# Side-chain swaps in a nanobody against a type VI secretion protein

The target is a type VI secretion system domain-containing protein from Pseudomonas viridiflava.

Target sequence: TPFADPATRAWVAASVMPHLQTNSAPRKVEVADTQPAWEVALEAALPILRKDGLKAAVQLLKQGLQKAQGGRARFFWQFALARLCFVAKKYELAKAQLETLDQTLQESGLHAWEPDLALGVLHLLHSCCELLPQNHVVRERKEEIYRRLCHLGLEVVLE

Starting nanobody, numbered sequentially along the chain: QVQLQESGGGLVQAGGSLRLSCAKSGRSVNIYKMGWFRQAPGKEREFVAAIRLLSGSTNYADSVKGRFTILRDKGMNTAYLQMNSLEPEDTAVYYCAASLDGDLLGGDDTFWGQGTQVTVSS

Backbone model:
Amino acid sequence: TPFADPATRAWVAASVMPHLQTNSAPRKVEVADTQPAWEVALEAALPILRKDGLKAAVQLLKQGLQKAQGGRARFFWQFALARLCFVAKKYELAKAQLETLDQTLQESGLHAWEPDLALGVLHLLHSCCELLPQNHVVRERKEEIYRRLCHLGLEVVLE
Amino acid sequence: QVQLQESGGGLVQAGGSLRLSCAKSGRSVNIYKMGWFRQAPGKEREFVAAIRLLSGSTNYADSVKGRFTILRDKGMNTAYLQMNSLEPEDTAVYYCAASLDGDLLGGDDTFWGQGTQVTVSS
């Protein structure tokens, strides 16, 4: 049977990007050579973004999101979409998506169990706030996020 | 503004090991991927290794596979390059790169360090 997800395999195969080879070197320490499907898709979407624009690139990721199973998988696909918007310099759009993801983190308690994920979302959200036109609301939100980053960063460093 | 600072370079005999570090300085920065490139005198800069900070997935140049290992810390602020079984052909200036979008060779969203010299003697 296909290992994790036949839809993910088919979706990756539909990408025109070069073959990110599954590293088959035995017993190397690079267990992480198996890229998650959302990451393969995000990287494949970058040339589409540059050539055909954001709408076309987003379709590639939305197809994967549609097939994602489970809240954690869907979260990662949504985060990839937010990052694609950020790369496209659509910072208000990316921020809106990241605010929803941040709310999900807080409501689920996931930030306590997945600190790397929480750091990733908050870092990108902070970057959006830095790149948007500055006003009182954006500046206040940026400072709030920074305080949360410092808290999470301290916990990770102290472990 | 992102600044990257490499450390850990130096002189080592063939067969030896070095560990390079690349630390990000500054406030919060959204880094997607970090990597290492190198440039020997008279040659073009070439890719060595990269790691995606969230997933931990890696890529290596064929010439260093099995000898070099790229690592990241949990804070997403530091990448390391463990270089084992060094050969004289590994002599180069090693540059750390960081990318907001995963394209370490692409333009505006890539940050570079100043480089650190690695010299492998016979």

All structures and effects on binding here are computed, not measured.

## 1. S28D and Y32D

Swapping S28D and Y32D into the starting nanobody is predicted to destabilize the complex greatly. In the binder's CDR1 loop, S28 originally hydrogen-bonds to target H123, while Y32 lies against target E39, L42, E43 and R83 and hydrogen-bonds to E43. The candidate cannot be placed reliably, but an aspartate facing two glutamates would plausibly be repelled.

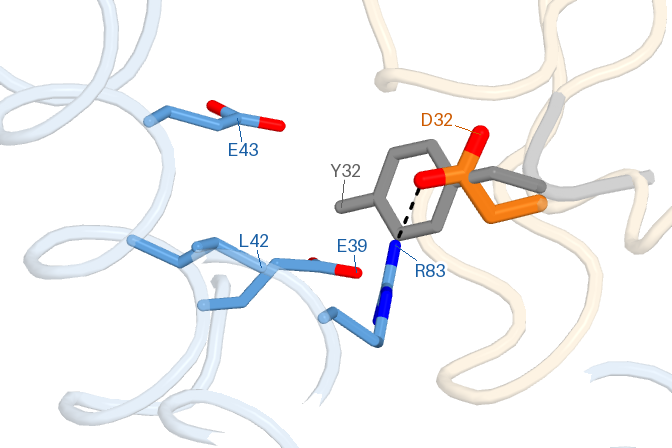
Y32D beside target E39, L42, E43 and R83, with the old side chain gray, the new one orange and target residues blue. Each close-up shows one of several predicted models, with close polar atoms joined by dashes; a bond that most other predictions lack is treated as absent in the text.

## 2. S28R and S55K

The pair S28R and S55K gives a large predicted loss. It removes two serines that hydrogen-bond to target H123 and E39, respectively, with binder S55 also touching target P36. No trustworthy pose emerges. Long, charged side chains may not fit these spots, though either swap could be responsible.

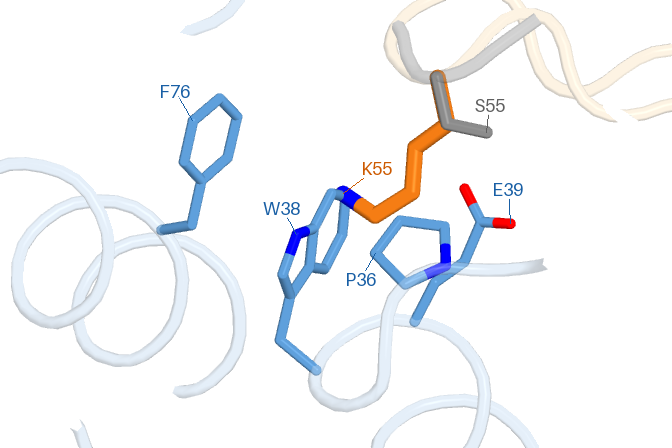
S55K laid onto the earlier pose, near target P36, W38, E39 and F76.

## 3. S28A and Y32T

With S28A and Y32T, the candidate ranks far worse than the start. Alanine cannot keep the hydrogen bond to target H123, and threonine retains only target R83 among the tyrosine's partners. The nanobody shifts, bringing its framework F37 and F47 against target W11. The smaller side chains probably fail to anchor CDR1.

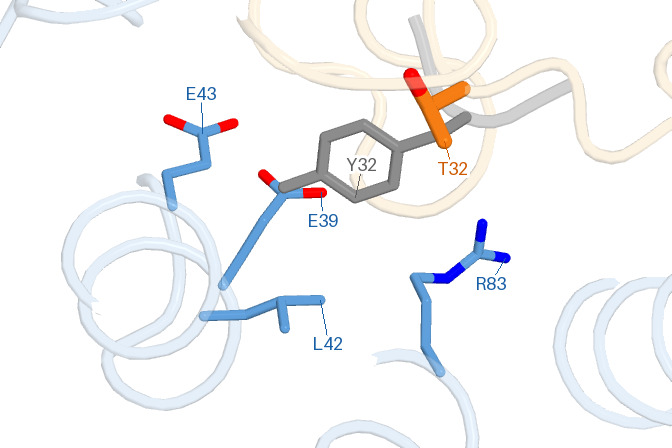
Y32T with target E39, L42, E43 and R83.

## 4. D103V

On its own, D103V is predicted to be very harmful. Binder D103, in CDR3, forms a salt bridge with target R50, whereas valine only grazes that arginine and the pose moves. This suggests that the charge pair helps hold the nanobody in place.

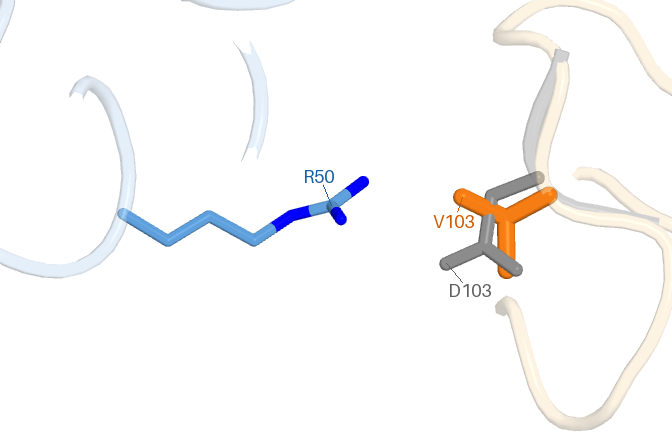
D103V opposite target R50.

## 5. R27Y and D103N

Combining R27Y with D103N makes a poorer predicted binder. Binder R27 only brushes target H126 and Y146, and neither new residue keeps a stable contact. Asparagine has aspartate's shape without its charge, so the lost salt bridge to target R50 is a likely cause, although the tyrosine may contribute.

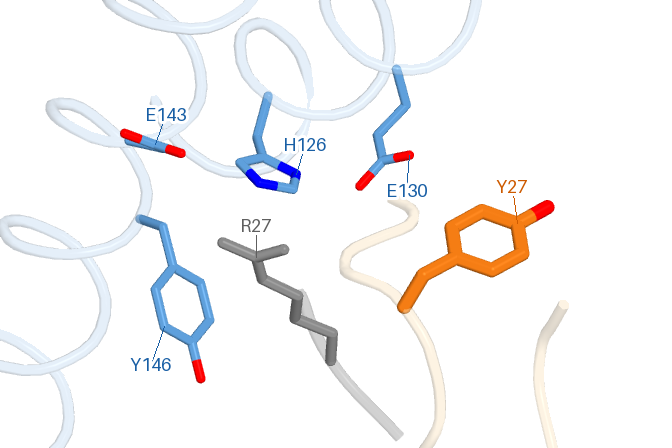
R27Y near target H126, E130, E143 and Y146.

## 6. Y32K and D103Y

A large predicted loss follows from Y32K and D103Y. The binder gives up both the ring lying against target L42 and E43 and the carboxylate paired with target R50. Lysine might seem suited to the nearby glutamates, but there is no dependable pose to support such a pairing.

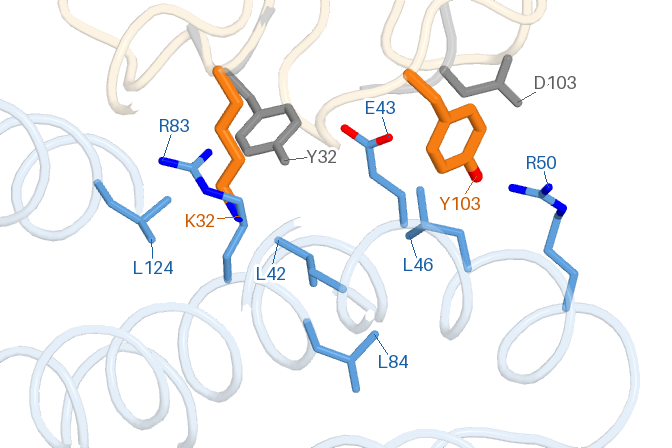
Y32K and D103Y laid onto the earlier pose, among target L42, E43, L46, R50 and R83.

## 7. L54K

The single swap L54K is predicted to destabilize the complex severely. In CDR2, the leucine nestles among target W38, F76, F79 and L117. The candidate's placement is uncertain, probably because burying a charge in this hydrophobic patch means stripping away its water with little in return.

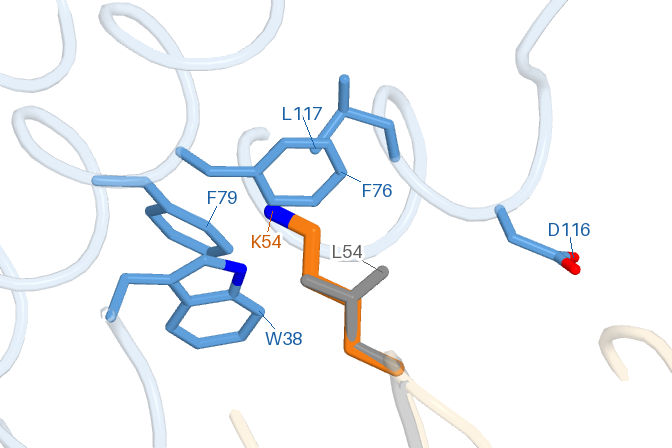
L54K laid onto the earlier pose, with target W38, F76, F79, D116 and L117.

## 8. S28T

S28T is predicted to be harmless, ranking about level with the start, which remains the running best. As the pose shifts, the serine's hydrogen bond to target H123 gives way to packing against target H123 and H126. That bond therefore seems replaceable.

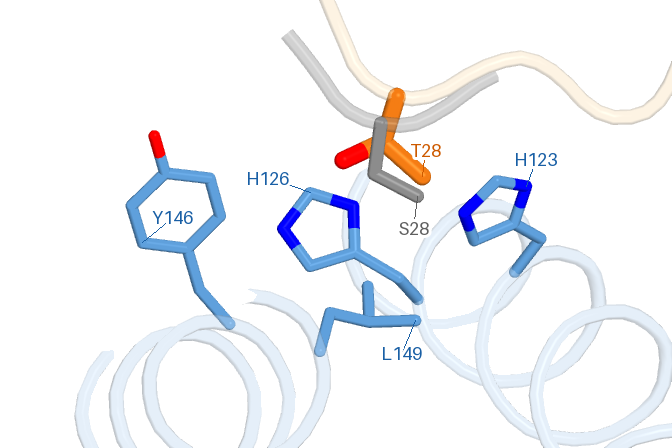
S28T beside target H123, H126, Y146 and L149.

## 9. S28L and S57F

Together, S28L and S57F are predicted to stabilize the complex, and this candidate becomes the running best. The leucine trades the serine's hydrogen bond for contact with target H123, H126, Y146 and L149. The phenylalanine, in CDR2, gives up a hydrogen bond to target E39 but extends packing from target Q35 to D33 and T34.

The pose shifts, and binder R52 loses its salt bridge to target E39. Broader packing apparently outweighs these polar losses, though the two swaps' shares cannot be separated.

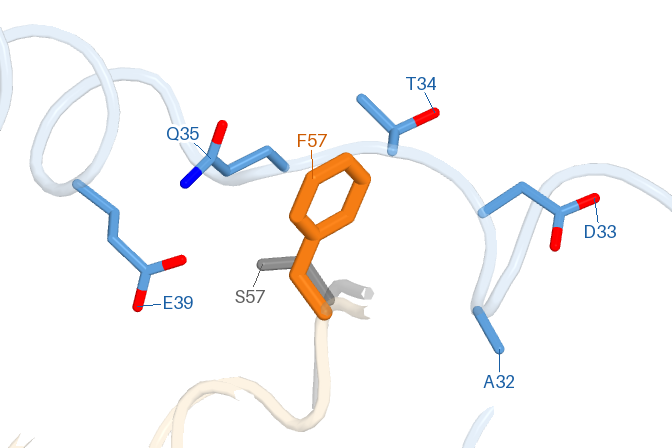
S57F along target A32, D33, T34, Q35 and E39.

## 10. N30S

Adding N30S brings a predicted gain and is carried forward. Both CDR1 residues hydrogen-bond to target R83 and rest against target H123 and L124. The asparagine's bond to the backbone of target G120 disappears, while the serine's own backbone bonds to target R83 and S127. A smaller side chain may let the loop settle better, even though binder L54 leaves target L117 in the adjusted pose.

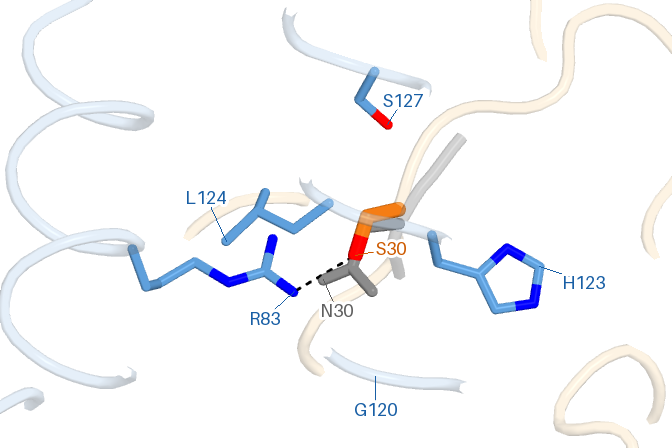
N30S among target R83, G120, H123, L124 and S127.

## 11. V29I and G56N

The candidate with V29I and G56N is a better predicted binder and takes over as the running best. In CDR1, valine scarcely reaches target F86 and S127, whereas the longer isoleucine meets target E130 and L131. In CDR2, glycine has no lasting contact, but asparagine leans on target E30 and hydrogen-bonds to its backbone. Either or both may help by filling unused space.

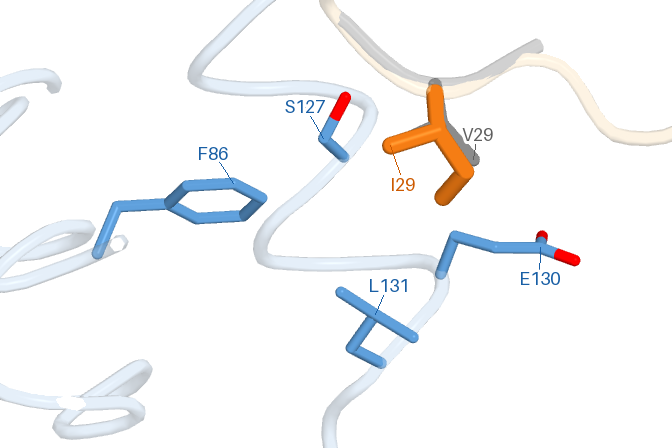
V29I with target F86, S127, E130 and L131.

## 12. S30N and D103E

Introducing S30N and D103E is predicted to be harmful. Restoring the asparagine costs the binder's backbone bond to target R83 at that position, consistent with candidate 10. Glutamate keeps the negative charge yet loses the salt bridge to target R50, suggesting that length matters as well as charge.

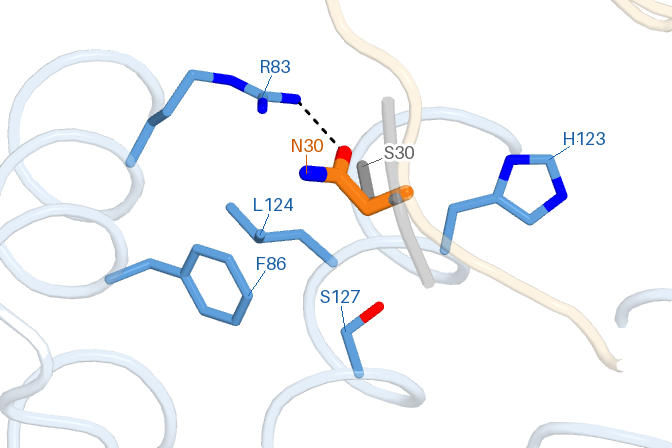
S30N near target R83, F86, H123, L124 and S127.

## 13. S30P and F57L

S30P with F57L ranks far worse than the running best. Proline has neither a hydroxyl nor a backbone NH, and of the serine's hydrogen bonds only the backbone one to target R83 survives. Leucine touches target D33 and Q35, where phenylalanine covers target A32, T34 and Q35. Binder R27 and I29 also lose packing against target E130, so the proline may be unsettling CDR1, though its effect is not isolated.

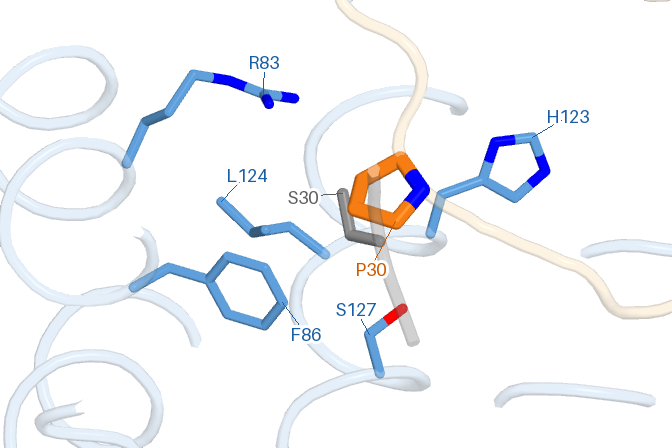
S30P beside target R83, F86, H123, L124 and S127.

## 14. S30Y and I31Q

The swaps S30Y and I31Q yield a much poorer predicted binder. Tyrosine lies against target R83, G120, H123 and L124 but loses the serine's hydrogen bonds to R83. Glutamine drops the isoleucine's faint contact with that arginine. Binder L28 and I29 also part from target H126 and L131, respectively, perhaps because the bulky ring displaces the loop.

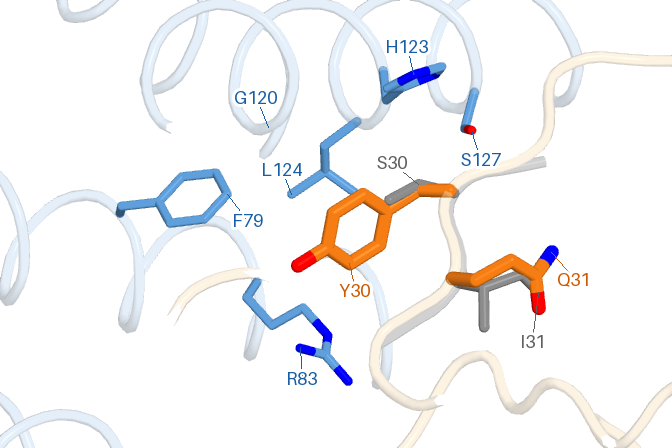
S30Y and I31Q among target F79, R83, G120, H123, L124 and S127.

## 15. R27H and R52Q

R27H and R52Q are together predicted to be neutral, leaving the running best unchanged. Histidine stays against target E130 and glutamine against target E39, but the arginines' salt bridges to target E130, E39 and E43 vanish. A new bridge from binder K33 to target E43 may compensate, or the original bridges may contribute little.

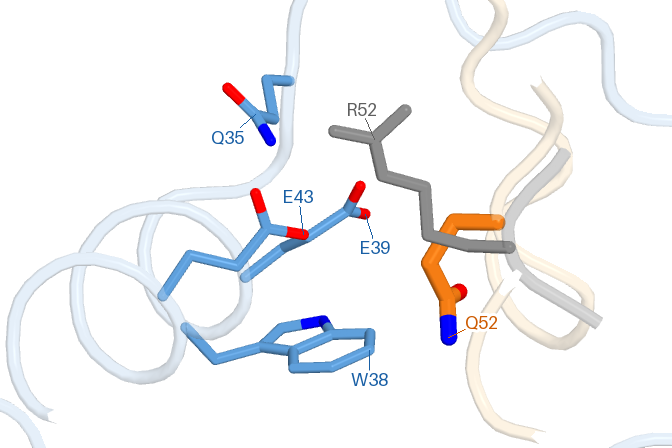
R52Q with target Q35, W38, E39 and E43.

## What this target wants from a binder

The best design overall is candidate 11, which carries S28L, V29I, N30S, G56N and S57F. It is a far better predicted binder than the start, with a confidently modelled interface.

Final sequence: QVQLQESGGGLVQAGGSLRLSCAKSGRLISIYKMGWFRQAPGKEREFVAAIRLLSNFTNYADSVKGRFTILRDKGMNTAYLQMNSLEPEDTAVYYCAASLDGDLLGGDDTFWGQGTQVTVSS

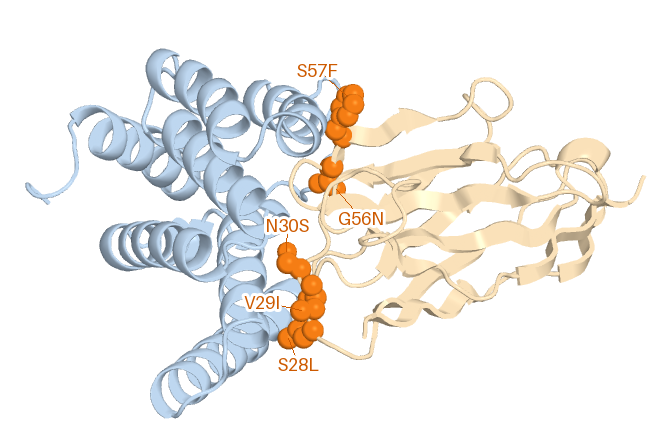
The final complex, with the target pale blue, the binder pale orange and side chains that differ from the start as orange spheres.

In CDR1, the predictions favor a small serine at position 30, hydrogen-bonding to target R83 and S127. This is the only gain traced to a single swap. They also favor leucine at 28 against target H126 and Y146, isoleucine at 29 against target E130 and L131, and the original tyrosine at 32 beside target L42 and E43.

In CDR2, they favor hydrophobic L54 against target W38, F76 and F79, small S55 bonding to target E39, polar N56 at the backbone of target E30, and aromatic F57 along target A32 to Q35. In CDR3, the favored partner for target R50 is aspartate at 103.

The clearest predicted liabilities are lysine at binder position 54 and valine at 103. Paired swaps also argue, less directly, against other replacements at 103, charges at 28 or 55, loss of the ring at 32, and proline or bulk at 30. The binder's arginines at 27 and 52 appear more open to change.